The target was Protein LURP-one-related 4 from Arabidopsis thaliana.

Target sequence: MARVFPQAAISSPYMSTERETFTVWMKSLVYQTNGLTVYNSNGEITYRVENYDKCSNEVHIMDLHGNILFTIRKKKLWLFGSWYVYRECGSFTSTEEVKPCARIKRSSIRDGDWEVRDETNEVFWILRFDPKFAFQIIDIHGNIIAQVKPKQSSNGITLGEDVLTLEVKPRVDHSLVVTLVTVYGLIKGIDGEVKQLRDFEEEEVAVGDEIAIEI

Starting minibinder: GEEEFYEELKELEEDQPEDIKDIVKMLKEQGDYELLKEFIELIREVLKSDEQDDEIMIRLLVIVYKVKKNQ

Folding the sequences together gives this model.
């Protein structure tokens, strides 16, 4: 079967011939739900992400008009990287079962990496947390596809963790990049909860009559 | 027993049965049979329920983290 290259969304209206910089505002401090709004360099809204159903395993990425561009689904056993991304097609596409354009799986090779795999299960990008740069999307050759970092004022002062700068390499589908940034935000929230629960459990085990060295 | 558990996993998405088998193997190698029993019971609970409980899934992640750290 002939292979399709989803990362080369060459015909997408969401590709730029130039490097683009977006501002991402994550609404976690203002609302109790995960969500974000993406602005272009002119301050115009380009994408919106809403998580209307916290009990739902679906998150939608929309354009400024409310058209759904992607759906993120968390599968029944999401703990092993069962984050599926579906590209929503227009009215000229079959309404029957749609295959995910990307699957995001925790890497078995490097802690902190998440593999972005196409429909043939081949890795084409890696999601990586870097303490200096917060979040990067990297291709299999190590080239930076996109980078997210805290936005700074003109004085170099960080504006807060909820306002981010997103830079996207030329000729990359920035609608897919925004979708993957959203997946990262979901993963980061989960990892924070896991760390808290693990730390609590280690304290309970260590407290008995053996106040020994904590792991 | 274990073969029956692995048959139950075939309802899952492509990669998940293999990922679960890897964790089981690690738990056996570490000799932590209490944690292995808990892991299997939690997976079975998820498979039986139409409702997803994020608390169960997070506890499963804690187990996976501990197993991989000890490996």
């Amino acid at each position: 079967m002939a292979r399709v290259f989803p990362q080369a969304a060459i015909s997408s209206p969401y590709m730029s011939t130039e490097r683009e910089t977006f501002t991402v505002w994550m609404k976690s401090l203002v609302y109790q739900t995960n969500g974000l709004t993406v602005y272009n360099s002119n301050g115009e809204i380009t994408y919106r992400v809403e998580n209307y159903d916290k009990c739902s395993n679906e998150v939608h990425i929309m354009d400024l008009h409310g058209n759904i561009l992607f759906t993120i689904r968390k599968k029944k056993l999401w703990l092993f990287g069962s984050w599926y991304v579906y590209r929503e097609c227009g009215s000229f596409t079959s309404t029957e079962e749609v295959k995910p354009c990307a699957r995001i799986k925790r890497s078995s090779i490097r802690d902190g990496d998440w593999e972005v795999r196409d429909e043939t299960n081949e890795v084409f990008w890696i999601l990586r947390f870097d303490p200096k740069f917060a979040f990067q999307i990297i291709d299999i050759h190590g080239n930076i596809i996109a980078q997210v970092k805290p936005k700074q004022s003109s004085n170099g002062i960080t504006l807060g963790e909820d306002v981010l700068t997103l830079e996207v390499k030329p000729r990359v589908d920035h609608s897919l990049v925004v979708t993957l940034v959203t997946v990262y935000g979901l993963i980061k929230g989960i990892d924070g909860e896991v760390k808290q629960l693990r730390d609590f459990e280690e304290e309970e085990v260590a407290v008995g009559d053996e106040i020994a060295i904590e792991i | 027993g274990e073969e029956e558990f692995y048959e139950e996993l075939k309802e899952l998405e492509e990669d998940q049965p293999e990922d679960i088998k890897d964790i089981v193997k690690m738990l056996k190698e570490q000799g932590d049979y209490e944690l292995l029993k808990e892991f299997i019971e939690l997976i079975r609970e998820v498979l039986k329920s139409d409702e997803q409980d994020d608390e169960i899934m997070i506890r499963l992640l804690v187990i996976v983290y501990k197993v991989k750290k000890n490996q």

None of these binders was made or tested, and all structures and binding effects are computed predictions.

Round 1 tried E13W, D15W, Q16I and K69W together, and predicted binding dropped. Four charged or polar binder residues, in a loop and helices 2 and 4, became bulky and hydrophobic. Neither the starting design nor this variant could be placed reliably on the target, so no contact or single mutation could be blamed. The start remained the running best.

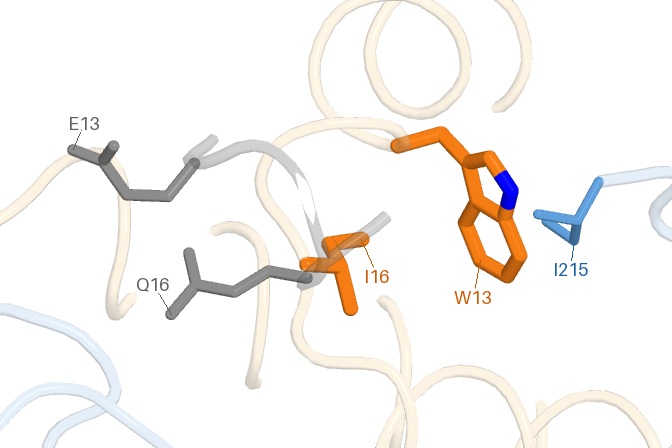
E13W and Q16I near target I215, with the old binder laid onto the new pose; old side chains are gray, new ones orange and target residues blue. Only one of the repeated predictions is pictured each time, with dashes for its possible hydrogen bonds; some don't hold up in repeat predictions, and the text doesn't count them.

In round 2, the prediction was that L47W would make binding weaker. A large indole ring replaced a leucine in helix 3, but with no trustworthy pose for either version, the cause stayed unclear. The leucine was kept.

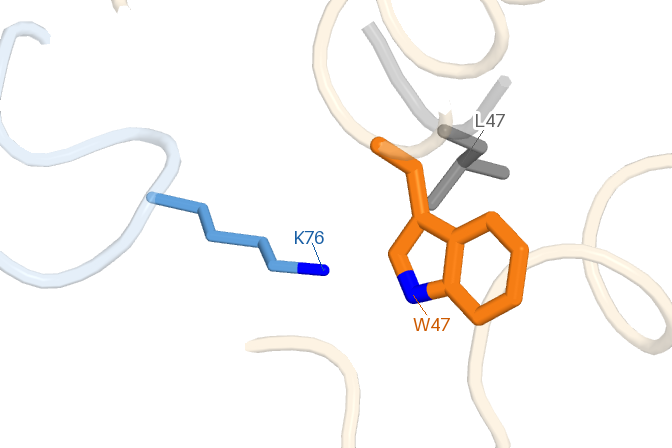
L47W beside target K76.

Round 3 checked I43L, and predicted affinity came out flat. The mutation changed the branching of a helix 3 side chain while preserving its size and hydrophobicity. The binder's placement remained uncertain, and I43 stayed.

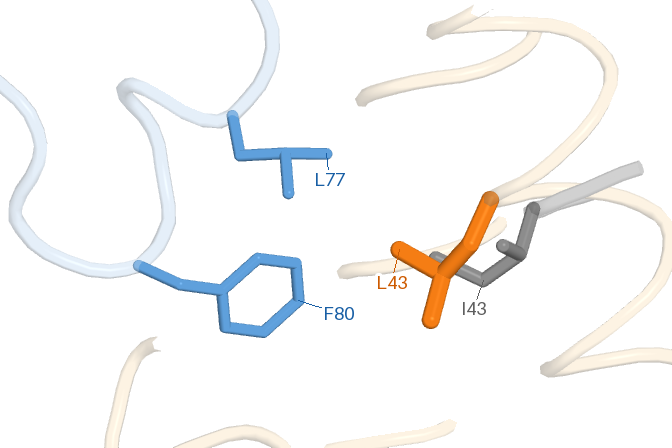
I43L with target L77 and F80.

Round 4 tried D54L, and modelled binding held steady. Trading a negative charge in helix 4 for a hydrophobic group produced no dependable pose, and the mutation was dropped.

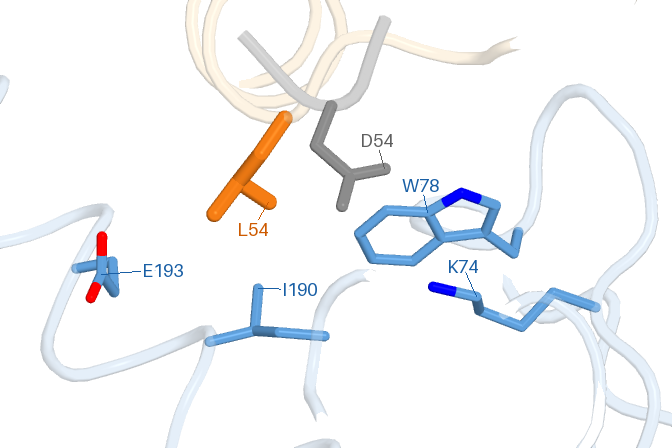
D54L with target K74, W78, I190 and E193.

On the prediction for round 5, Q52W would leave binding about the same. With a large aromatic replacing a loop amide, the binder still had no clear position on the target. The running best was unchanged.

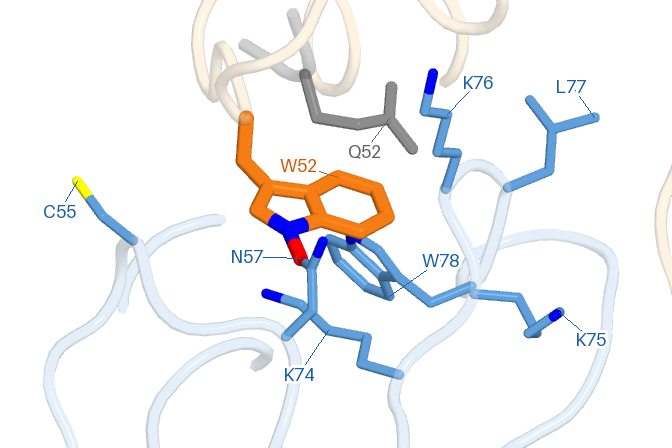
Q52W with target C55, N57 and K74 through W78.

Round 6 checked I20W, and predicted affinity went down. Tryptophan may have been too bulky for this helix 2 position, though there were no reliable contacts to support that idea. I20 was retained.

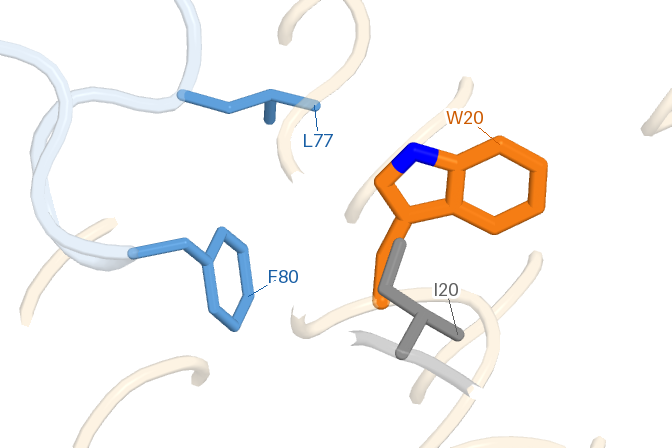
I20W with target L77 and F80.

Round 7 tried L61A, and modelled binding rose slightly. The binder now had an interpretable pose, with A61 in helix 4 resting against target L79 and V194. A methyl group may have let the helix approach these hydrophobic residues where leucine held it away. This design became the running best.

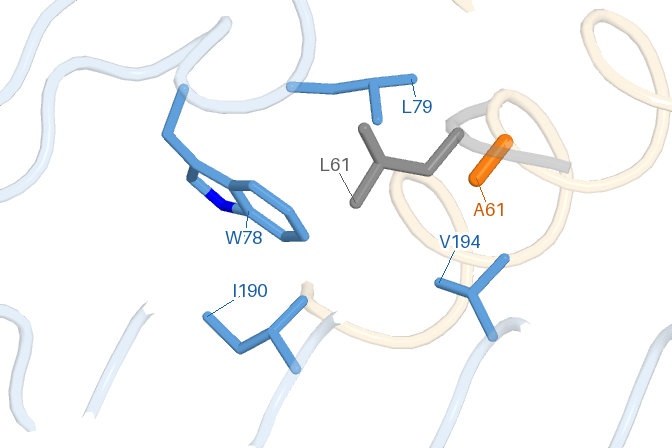
L61A among target W78, L79, I190 and V194.

In round 8, adding V62Y was predicted to make little difference to binding. Valine, in helix 4, had lain against target L197 and E201, whereas with tyrosine the pose became uncertain again. The running best still carried L61A alone.

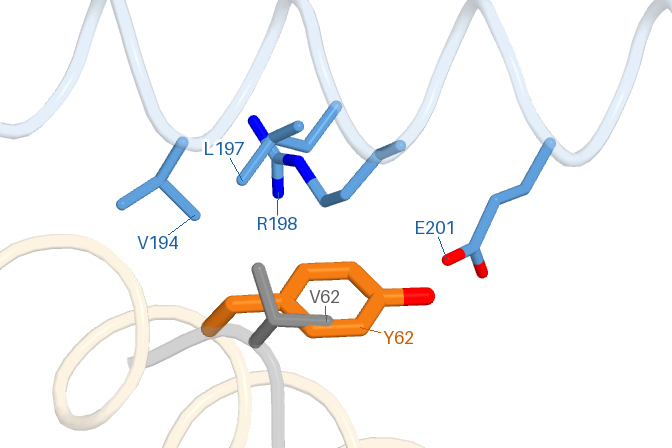
V62Y with target V194, L197, R198 and E201.

Round 9 combined E13D, D19E, Q52E and V62Y, and predicted affinity went up sharply. Binder loop residue 13 went from touching target L77 to packing against and hydrogen bonding with target Y84. In helix 2, D19 had only grazed target F80, while the longer E19 lay against it and hydrogen bonded to the backbone of target G81. Y62 kept the valine's contacts, adding packing with target R198 and a hydrogen bond to target E201. By contrast, binder Q52 had touched target N57 and K74 and bonded to the K75 backbone, whereas E52 merely brushed K74.

Elsewhere, binder L12 met target L77, and binder Q16 hydrogen bonded to the backbone of target K76 and L77. A closer fit along this target loop plausibly helped, but no mutation could be credited separately, and V62Y alone had brought no gain. All four entered the running best.

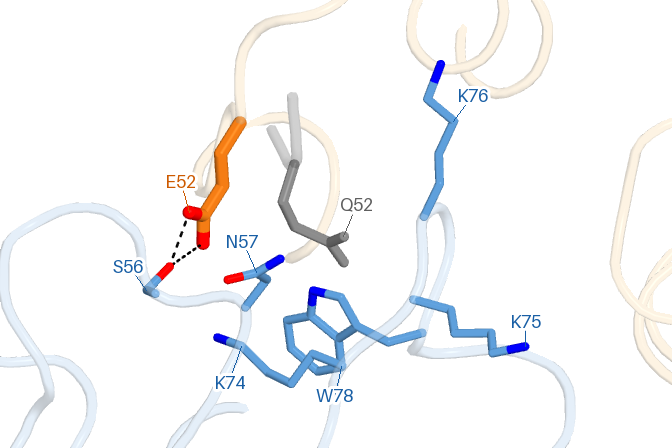
Q52E with target S56, N57, K74, K75, K76 and W78.

Round 10 tried E19N, and predicted binding fell. Asparagine still touched target F80, but its hydrogen bond went to the backbone of F80 instead of G81. The pose shifted, and binder L12 and M57 lost contact with target L77. Glutamate's reach or charge may have helped keep the surfaces aligned, and E19 stayed.

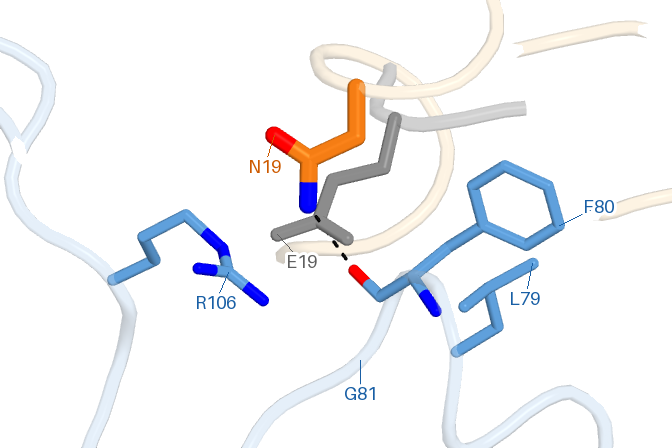
E19N with target L79, F80, G81 and R106.

On the prediction for round 11, K68Y would make binding far weaker. This helix 4 lysine had no persistent target contact, yet with tyrosine the binder could no longer be placed reliably. The contacts did not explain the loss, and the mutation was discarded.

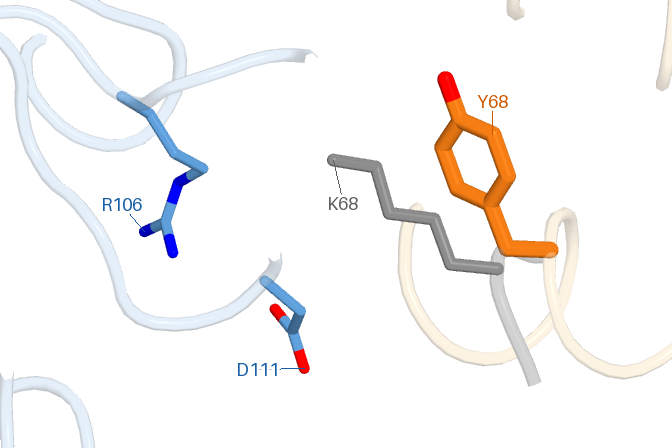
K68Y with target R106 and D111.

Round 12 checked E52T, and predicted affinity went down. A glancing contact with target K74 gave way to an equally faint one with K76, while binder Q16 lost its hydrogen bonds to the backbone of target K76, L77 and F80. A negative charge near these lysines may have steadied the wider interface. E52 was kept.

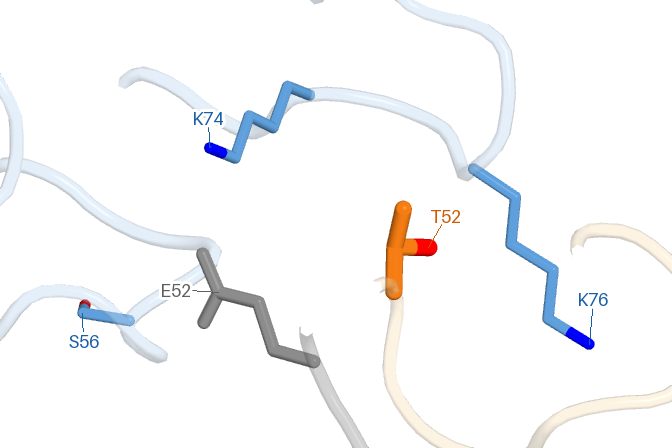
E52T with target S56, K74 and K76.

Round 13 tried Y65D, and modelled binding rose. The helix 4 tyrosine had leaned on target R198, whereas aspartate formed a salt bridge with that arginine and touched target V194. Binder Q16 also gained packing with target K75, and binder A61 with target I190. The charge pairing probably helped, even though binder K69 now held a positive charge near R198. Y65D joined the running best.

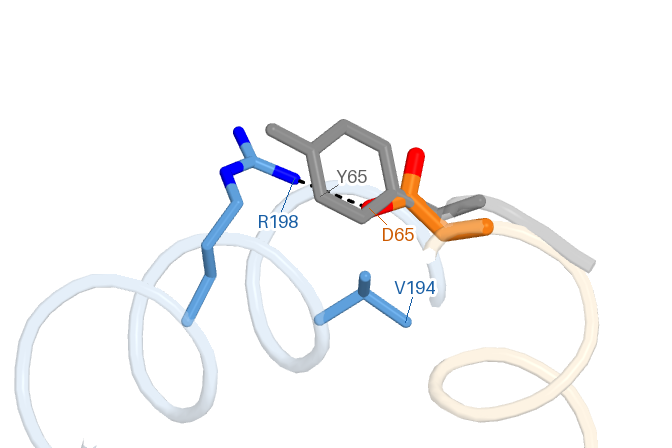
Y65D with target V194 and R198.

In round 14, D15Q was predicted to make binding much weaker. In helix 2, D15 had nestled against target G81 and hydrogen bonded to both the backbone and side chain of target S82. Glutamine bonded instead to the backbone of target R106. The binder shifted, and although its D13 gained a salt bridge with target K105, its Q16 and E19 lost their bonds to the backbone of target F80 and G81, respectively. The short carboxylate seemed better suited to anchoring this loop, and it was retained.

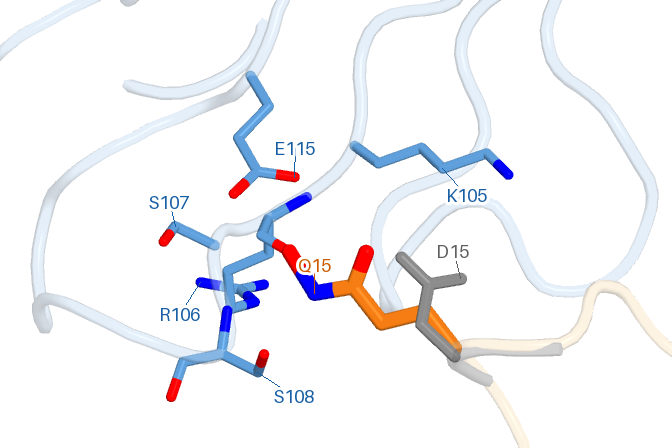
D15Q with target K105, R106, S107, S108 and E115, the old binder laid onto the new pose.

Round 15 combined E11Q, E19N, M26L and D54R, and predicted affinity went down steeply. Binder positions 11 and 26, in helices 1 and 2, made no lasting target contact before or after. Position 54, previously unengaged, gained a salt bridge with target E193 and a hydrogen bond to the backbone of target Y31. However, E19's packing with target F80, bond to G81 and salt bridge with R106 gave way to hydrogen bonding with the F80 backbone. The pose moved, and binder D15 lost contact with target G81. E19N had hurt on its own and may have contributed, but its share here was unknown. None of the four was kept.

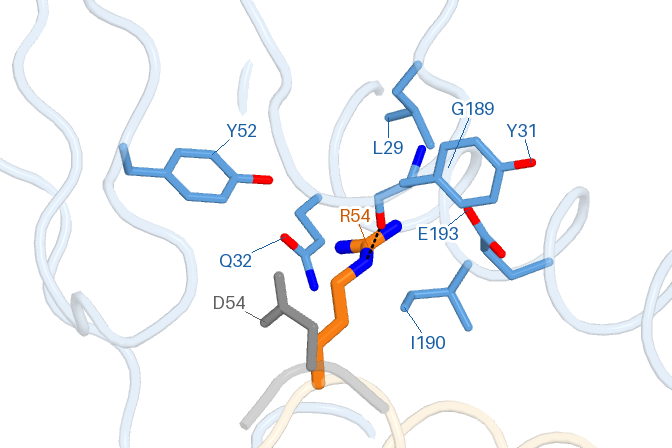
D54R with target residues including Y31, Q32, I190 and E193.

Round 16 tried Y62F, and predicted binding held about steady. Phenylalanine, lacking the hydroxyl, lost the hydrogen bond to target E201 and also the contact with R198, but still covered V194 and L197. This suggested that the ring's packing mattered more than the hydrogen bond. The running best kept Y62.

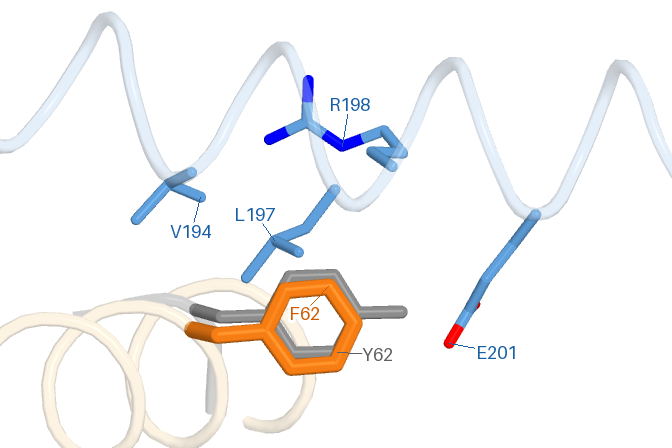
Y62F with target V194, L197, R198 and E201.

On the prediction for round 17, A61R would make binding far weaker. Alanine had fitted against target L79 and I190. Arginine kept L79, reached V194 and formed a salt bridge with target D191, but also pressed against the positively charged target R106. Binder D15 lost its hold on target G81 and the S82 backbone. Since leucine had also fared slightly worse than alanine, bulk was a likely problem here, compounded by repulsion. A61 stayed.

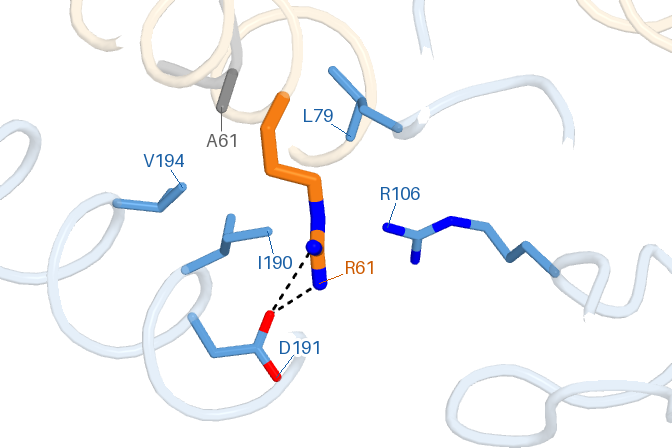
A61R among target L79, R106, I190, D191 and V194.

The best design overall came from round 13 and carried E13D, D19E, Q52E, L61A, V62Y and Y65D. It was predicted to bind far better than the start, with moderate confidence in the modelled interface.

Final sequence: GEEEFYEELKELDEDQPEEIKDIVKMLKEQGDYELLKEFIELIREVLKSDEEDDEIMIRLAYIVDKVKKNQ

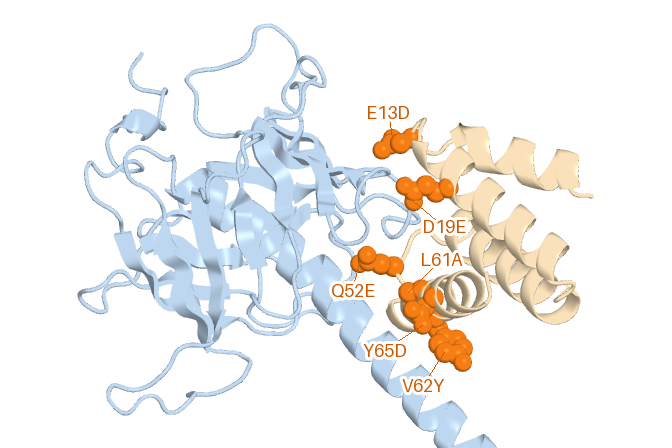
The whole final complex, with the target pale blue, the binder pale orange and side chains that differ from the start as orange spheres.

The predictions favored a binder that covered the hydrophobic side chains of the target's K74 to S82 loop while hydrogen bonding to its backbone. Binder L12, I43, V46, L47 and M57 surrounded target L77, and binder I20, F39 and V64 met target F80. Polar anchoring came from a short acid at binder position 15, glutamine at 16 and a longer acid at 19, which also paired with target R106. Acids at binder positions 13 and 52 matched target K75 and K74.

Against the target helix from I190 to E201, the predictions favored a small side chain at binder position 61 and an acid at 65 facing target R198, with hydrophobic packing from binder I58 and either tyrosine or phenylalanine at 62. They argued against bulk or positive charge at 61, tyrosine at 68, the neutral replacements tried at 15, 19 and 52 and, less securely, tryptophan at 20 or 47. New salt bridges did not improve predicted binding when they came at the cost of the grip on the target loop.